The target was an HNH nuclease domain-containing protein from a marine sediment metagenome, possibly a single domain of it.

Target sequence: MSKKYKGLKRTPRDKTLDDLQRRYIRLISGGYCKRCGEYVGERMIEVAHIYRRNRKTVRWDFRNVYPLCKDNPLTGRKGCHYQLDSDPIKMASFLYDVLTTEEVEDLQRLANMTIKDYPIDREKIKAELKEKIRLLEV

Starting antibody Fv, numbered sequentially along each chain: VH: EVQLVESGGVVVQPGGSLRLSCAASGFTFSDYHMSWVRQAPGKGLEWVSLITRVTGFTYYADSVKGRFTISRDNSKNSLYLQMSSLRAEDTALYYCASVELIPGRPRAFYMDVWGKGTTVTVSS VL: DIQMTQSPSSLSASVGDRVTITCQASQVNVESLNWYQQKPGKAPKLLIYDASKLHTGVPSRFSGSGSGTDFTFTISSLQPEDIATYYCQQNFFNLITFGPGTKVDIK

In silico complex, binder last:
């Protein structure tokens, strides 16, 4: 009873998943930066990717994204997002602060794979993000 | 075997300063975040501070921010808490604890090994 | 500031009774919720981590459940050695909060 008409199935676009993830990361941040621990307010929180967003295998992986403070234009202070993006050694050290060694190695392995070798389930990612957001907005 | 031993707790006057130490043995100290937790007489547990394993970033409870400084010296397997501007409400038994990351739950952890504590009394 | 509440503040039960302690966070974004046992004059000891996971060597009569802001700790059959104060603890990033504690006693 299998149908080959499955062409009506629509996969979520990158923007849809990105928007859900940004909303989730800002909500879980509570306005706190994950690196410096300072309260900056949710509007001053950026979604920082360890491996850049073109690495689709890990783009929406929770091990790859963190709420970090952005630059403060009123004080001129550089935020943690900028500081980590501009210094690969600081970025790596931060990752070992928030993940176990095994998790860092697994993330690195997945980030170096292609979608062909490691297909992602976009519908599952969307459903998980929506549920996580729903639980936080109670 | 695996052990954390706090020291340095004494009686001090309000406004005074004090440095607590915690000596670790039986495990690779540099692999763990470290934390201070205190307990006032007859009261519950109150988290004080945490220092991370790699970057050495420090985090403080609001009640102590600006007055206490956590630090570590991995070459001596030691954790420190420098306390200043001490108040009567800082009177407590101070524990140090190792912090374990939870696999599969980024940003999640628990406190695993605890010392026996060192008593700080702030009394005029 | 994140606040934690626990209910009840104290309880007294008979050996073999089922004991339930609840813990509530003021925010829904708790990253982990852990349960500790503290016997008089001793340091705290971890029992349950990440809401429901049993720490190594902890008896199976201890369990935890919950998510969001509401968490439950259960002793399925209270034993004399379970006399202690029980604390929930959450972390929100590297910021940590303990609940006020629940004293458990035997009748």
């Amino acid at each position: 009873m299998s149908k080959k008409y499955k062409g009506l199935k629509r996969t979520p676009r990158d923007k849809t998943l990105d928007d859900l993830q940004r909303r989730y990361i800002r909500l879980i941040s509570g306005g706190y930066c994950k690196r410096c621990g300072e309260y900056v307010g949710e509007r001053m929180i950026e979604v920082a990717h360890i491996y850049r967003r073109n690495r689709k295998t890990v783009r929406w992986d929770f091990r790859n994204v963190y709420p970090l403070c952005k630059d403060n234009p009123l004080t001129g202070r550089k935020g943690c997002h900028y500081q980590l993006d501009s210094d690969p050694i600081k970025m790596a050290s931060f990752l070992y602060d928030v993940l176990t060694t095994e998790e860092v190695e697994d993330l690195q392995r997945l980030a170096n794979m292609t979608i062909k070798d490691y297909p992602i389930d976009r519908e599952k990612i969307k459903a998980e993000l929506k549920e996580k957001i729903r639980l936080l907005e109670v | 075997e695996v052990q954390l031993v706090e020291s340095g707790g004494v009686v001090v006057q309000p406004g005074g300063s004090l440095r607590l130490s915690c000596a670790a043995s039986g495990f690779t100290f540099s692999d763990y975040h470290m934390s201070w937790v205190r307990q006032a007489p007859g009261k519950g547990l109150e988290w004080v501070s945490l220092i991370t394993r790699v970057t050495g970033f420090t985090y403080y409870a609001d009640s102590v921010k600006g007055r206490f400084t956590i630090s570590r010296d991995n070459s001596k397997n030691s954790l420190y808490l420098q306390m200043s501007s001490l108040r009567a409400e800082d009177t407590a038994l101070y524990y140090c604890a190792s912090v374990e990351l939870i696999p599969g739950r980024p940003r999640a952890f628990y406190m695993d090994v605890w010392g026996k504590g060192t008593t700080v009394t702030v009394s005029s | 500031d994140i606040q934690m509440t626990q209910s009840p503040s104290s309880l007294s039960a008979s050996v073999g009774d089922r004991v339930t302690i609840t813990c509530q966070a003021s925010q829904v974004n708790v990253e982990s919720l852990n349960w500790y046992q503290q016997k008089p004059g001793k340091a705290p000891k971890l029992l349950i981590y990440d809401a429901s996971k049993l720490h190594t060597g902890v008896p199976s009569r201890f369990s935890g459940s919950g998510s969001g802001t509401d968490f439950t700790f259960t002793i399925s059959s209270l034993q004399p050695e379970d006399i202690a104060t029980y604390y929930c603890q959450q972390n929100f990033f590297n910021l940590i909060t303990f609940g006020p504690g629940t004293k458990v006693d035997i009748k």

All structures and effects on binding came from computational prediction, and none was measured.

## Mutant 1: light Phe93Leu

Light Phe93Leu, in CDR-L3, rendered the binder no more or less sticky toward the target in the prediction. The phenylalanine had lain against target Ile28, Ser29, Tyr32, Lys34 and Pro67, whereas leucine reached only Tyr32 and Lys34. A smaller hydrophobic side chain apparently sufficed here. The starting design remained the baseline.

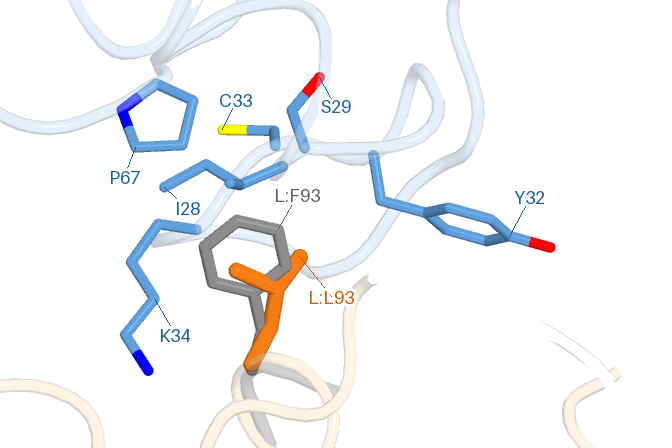
Light Phe93Leu near target Tyr32, Lys34 and Pro67, with the old side chain gray, the new one orange and target residues blue. Each close-up shows one of several predicted models, with close polar atoms joined by dashes; some don't hold up in repeat predictions, and the text doesn't count them.

## Mutant 2: heavy Thr55Ser

With heavy Thr55Ser, in CDR-H2, predicted binding improved. Serine kept the threonine's backbone and side-chain hydrogen bonds to target Asp97 but gave up its packing against Ser93 and Asp97. Light Val28 also lost touch with target Leu136. These losses did not explain the gain, though a hydroxyl without a neighboring methyl may have fitted more easily beside the carboxylate. This mutant became the baseline.

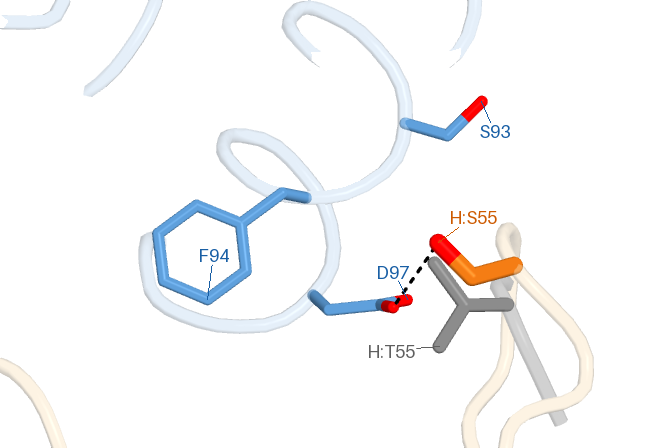
Heavy Thr55Ser beside target Ser93, Phe94 and Asp97.

## Mutant 3: heavy Thr52His

The modelled grip of the heavy Thr52His variant loosened. This CDR-H2 threonine had rested against target Asp97 and hydrogen-bonded to it. Histidine still bonded to Asp97, added a bond to the Ser93 backbone and pressed against Ser93 and Tyr96, but the binder shifted on the target.

Heavy His33 traded its packing and backbone bond at target Asp97 for a side-chain bond, heavy Val54 left target Ser93, and heavy Arg53 gained contacts with target Tyr96 and Thr101. The rigid ring probably disturbed a well-fitted arrangement, and Thr52 was kept.

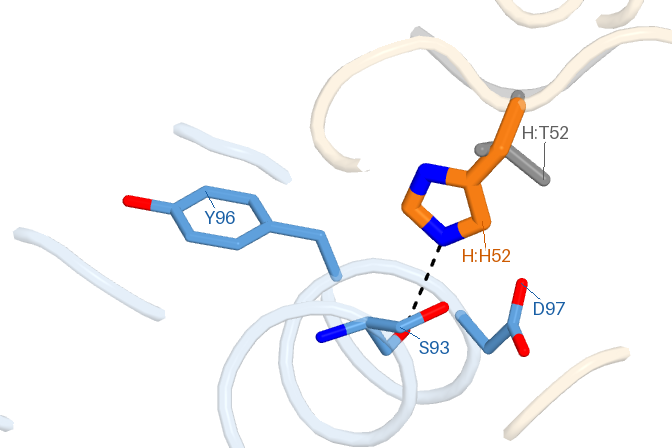
Heavy Thr52His near target Ser93, Tyr96 and Asp97, with the old binder laid onto the new pose.

## Mutant 4: light Glu31Asp

The binder was changed by light Glu31Asp, in CDR-L1, with no net effect on computed binding. Glutamate had formed a salt bridge with target Lys34, while the shorter aspartate made no lasting contact. Elsewhere, heavy Pro106 met target Phe62, light Phe92 met target Ser29, and light Phe93 left target Tyr32. The salt bridge seemed to be worth little, or its loss was offset. The baseline stood.

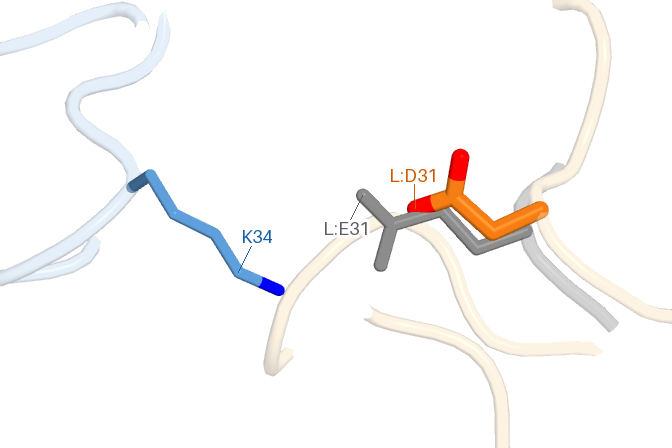
Light Glu31Asp and target Lys34.

## Mutant 5: heavy Leu101Pro

Heavy Leu101Pro, in CDR-H3, was predicted to make the binder less sticky. Leucine had nestled against target Leu99 and Thr100, but proline only grazed Thr100. A new contact between light Phe92 and target Ser29 did not compensate. The likely cost was lost hydrophobic burial, perhaps compounded by proline's constraint on the loop backbone. Leu101 stayed.

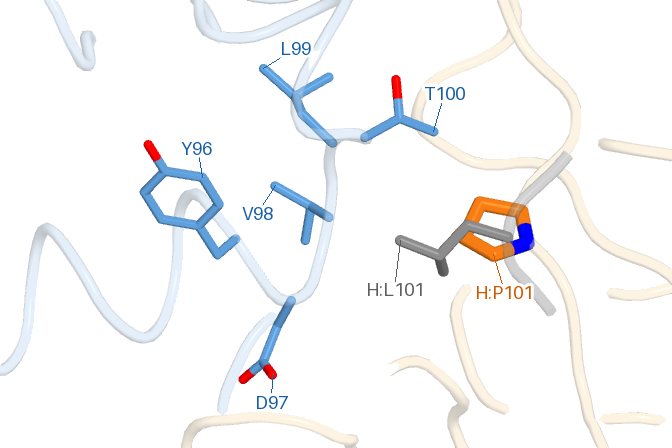
Heavy Leu101Pro beside the target stretch from Tyr96 to Thr100.

## Mutant 6: heavy Phe29Leu and Ser55Thr

When heavy Phe29Leu was combined with heavy Ser55Thr, predicted binding worsened. Position 29, in CDR-H1, did not engage the target with either residue. Threonine at 55 recovered its packing against target Ser93 and Asp97 and kept the hydrogen bonds to Asp97. Since it undid the favorable replacement of mutant 2, it plausibly contributed to the decline, while the share of Phe29Leu was unknown. Neither was adopted.

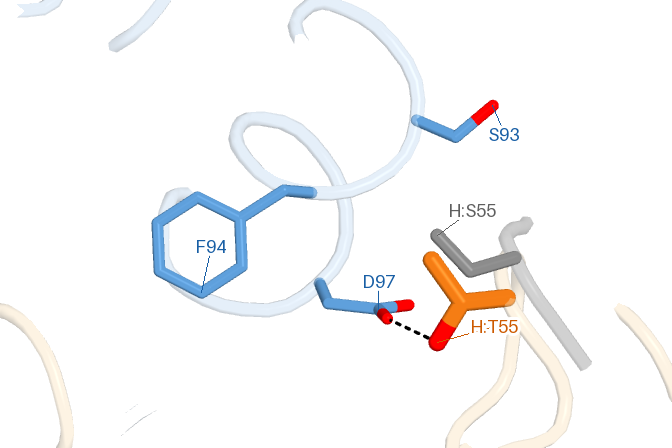
Heavy Ser55Thr near target Ser93, Phe94 and Asp97.

## Mutant 7: light Phe93Met

The light Phe93Met variant tightened its predicted hold on the target. Methionine gave up the ring's contact with target Ser29 but retained Tyr32, Lys34 and Pro67. Light Phe92 now touched target Ser29, light Asn94 hydrogen-bonded to the target Lys34 backbone, and light Val28 regained target Leu136.

A flexible, unbranched side chain may have let the loop settle while still reaching Pro67, which leucine had missed. This mutant became the baseline.

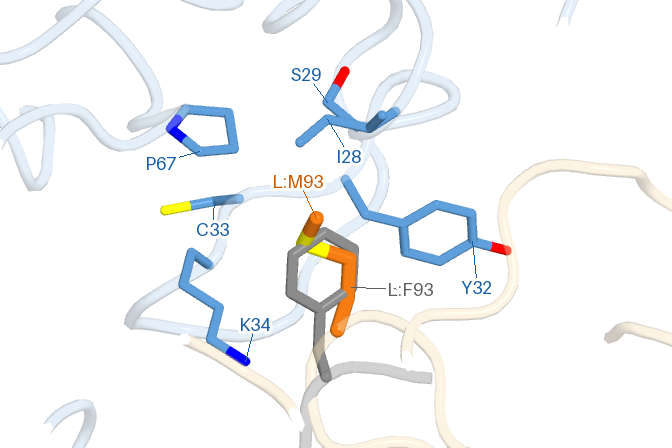
Light Phe93Met among target Ser29, Tyr32, Lys34 and Pro67.

## Mutant 8: heavy Tyr59Arg

What followed from heavy Tyr59Arg, in CDR-H2, was impaired binding in the model. Tyrosine had hydrogen-bonded to the target Arg35 backbone and lain against Arg35 and Gly37. Arginine bonded to the backbones of Lys34 and Arg35 and still touched Gly37, but lost the packing against Arg35.

Heavy Ser55 also lost its bonds to target Asp97, and heavy Phe57 left target Cys36, although heavy Arg53 gained target Tyr96, Thr100 and Thr101. A positive charge beside this basic target loop may have unsettled CDR-H2. Tyr59 was retained.

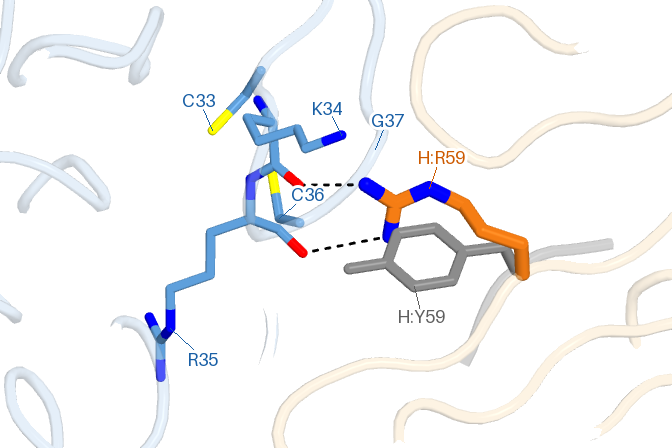
Heavy Tyr59Arg along the target loop from Cys33 to Gly37.

## Mutant 9: heavy Thr52Lys and Pro103Phe

Heavy Thr52Lys and heavy Pro103Phe together left the binder about as sticky as the baseline in the prediction. Lysine stayed against target Asp97 but lacked the threonine's hydrogen bond. In CDR-H3, proline had only brushed target Thr100 and Glu103, whereas phenylalanine lay against Glu102 and Glu103.

Heavy Pro106 and Arg107 gained packing against target Phe62, while heavy Tyr59 lost its packing against target Arg35 and light Leu95 left target Tyr32. A loss and a gain may have cancelled, but the two effects could not be separated. The pair was not carried forward.

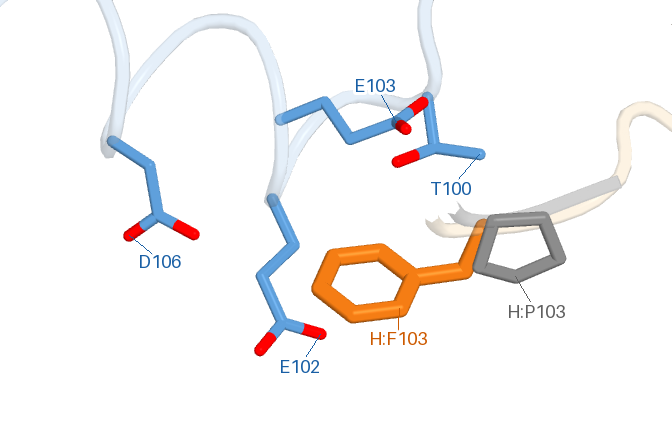
Heavy Pro103Phe near target Thr100, Glu102, Glu103 and Asp106.

## Mutant 10: heavy Ser55Asn and Arg107Leu

With heavy Ser55Asn and heavy Arg107Leu, computed binding worsened. Asparagine touched target Ser93 and kept the bond from its own backbone to Asp97, but the side-chain bond was gone. At 107, in CDR-H3, leucine preserved the packing against target Lys34 and Tyr66 but could not reproduce arginine's hydrogen bonds to the Phe62 and Val65 backbones. Either polar loss could have been responsible, and both replacements were dropped.

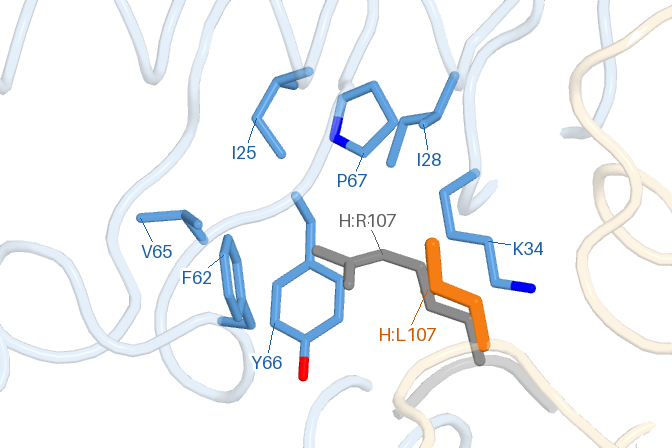
Heavy Arg107Leu near target Lys34, Phe62, Val65 and Tyr66.

## Mutant 11: heavy Pro103Phe and light Leu95Phe

The expected grip of the variant carrying heavy Pro103Phe and light Leu95Phe tightened. Heavy Phe103 again turned a glancing approach into packing against target Glu102 and Glu103. In CDR-L3, Phe95 kept the leucine's contact with target Tyr32 and extended to Gly37. Heavy Arg107 exchanged its packing against target Lys34 for Ile28, and the salt bridge from light Glu31 to target Lys34 disappeared.

The larger rings probably buried more surface, though neither was tested alone. Both entered the baseline.

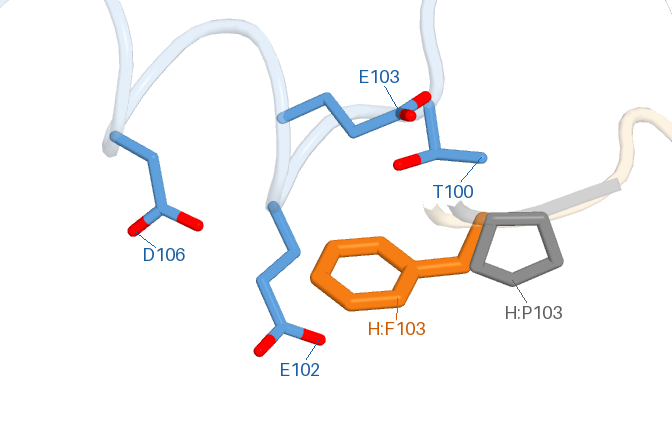
Heavy Pro103Phe beside target Glu102 and Glu103.

## Mutant 12: heavy Arg53Asn

The binder was changed by heavy Arg53Asn, in CDR-H2, and predicted binding was impaired. Arginine had hydrogen-bonded to the backbones of target Tyr96 and Leu99, at the end of a helix where exposed carbonyls suit a positive donor. Asparagine, apparently too short to reach them, only skimmed Tyr96 and Asp97. Arg53 stayed.

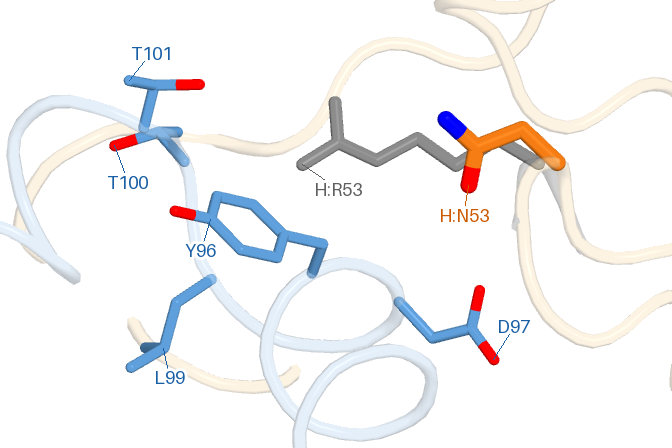
Heavy Arg53Asn near target Tyr96, Asp97 and Leu99.

## Mutant 13: heavy Arg105Lys

Heavy Arg105Lys, in CDR-H3, made the modelled binder neither more nor less sticky. Both side chains had only marginal contact with target Glu103, so exchanging one positive residue for another presumably altered little at the interface. The baseline was unchanged.

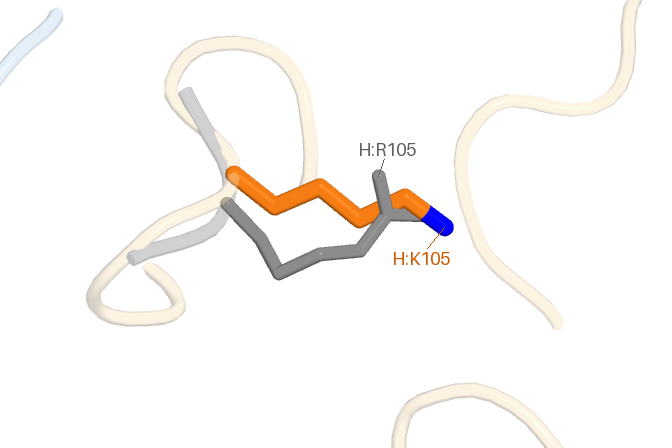
Heavy Arg105Lys, with no target residue close enough to be drawn.

## Mutant 14: heavy Arg53Glu

With heavy Arg53Glu, predicted binding worsened greatly. Like asparagine, glutamate lost the hydrogen bonds to the target Tyr96 and Leu99 backbones and made only faint contact with Tyr96 and Asp97. Heavy Tyr59 also lost its packing against target Arg35. A negative charge facing Asp97 and the backbone carbonyls probably added repulsion, which would explain the steeper fall than with the neutral amide. The replacement was rejected.

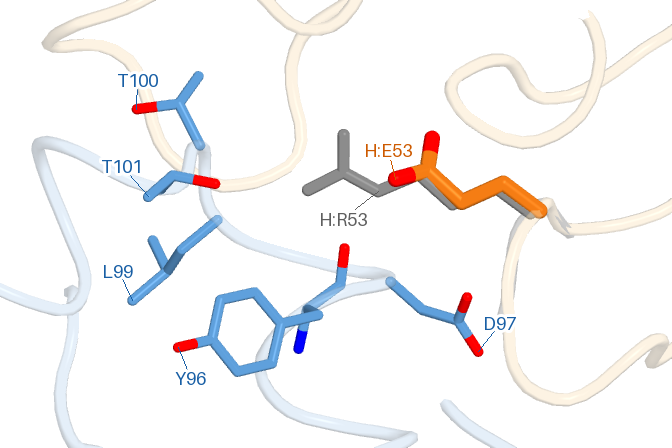
Heavy Arg53Glu near target Tyr96, Asp97 and Leu99.

## Final design

The best design was mutant 11, carrying heavy Thr55Ser and Pro103Phe with light Phe93Met and Leu95Phe. It was predicted to bind far better than the starting design, and its interface was modelled with confidence.

Final sequence: VH: EVQLVESGGVVVQPGGSLRLSCAASGFTFSDYHMSWVRQAPGKGLEWVSLITRVSGFTYYADSVKGRFTISRDNSKNSLYLQMSSLRAEDTALYYCASVELIFGRPRAFYMDVWGKGTTVTVSS VL: DIQMTQSPSSLSASVGDRVTITCQASQVNVESLNWYQQKPGKAPKLLIYDASKLHTGVPSRFSGSGSGTDFTFTISSLQPEDIATYYCQQNFMNFITFGPGTKVDIK

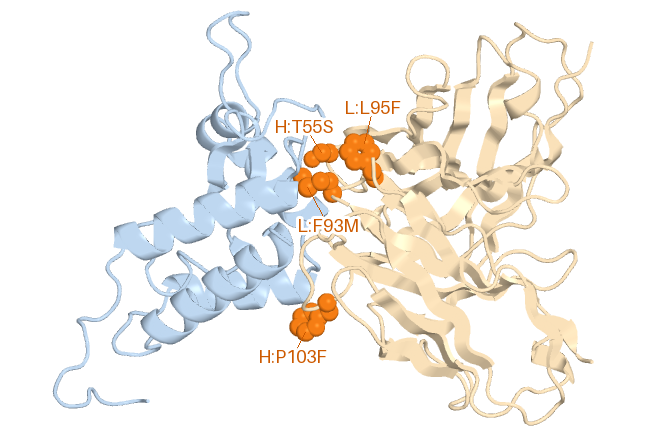
The whole final complex, with the target pale blue, the binder pale orange and the side chains that differ from the start as orange spheres.

## What the predictions favored

Around target Asp97, the predictions favored small hydroxyl side chains, threonine at heavy 52 and serine at heavy 55, flanked by heavy His33 and Val54. Heavy 53 called for a long, positive donor, arginine, to reach the target Tyr96 and Leu99 backbones. Heavy Leu101 supplied hydrophobic cover for target Leu99 and Thr100. Heavy Arg107 bonded to the target Phe62 and Val65 backbones, though its value was not isolated.

Along the target loop from Tyr32 to Gly37, the predictions favored uncharged packing, with tyrosine at heavy 59 and methionine at light 93. Phenylalanines at light 95 and at heavy 103, the latter against target Glu102 and Glu103, were favored as a pair. Light 31 and heavy 105 tolerated conservative replacements.

The predictions disfavored histidine at heavy 52, arginine at heavy 59, proline at heavy 101 and asparagine at heavy 53. Above all, they argued against putting an acidic side chain in place of heavy Arg53.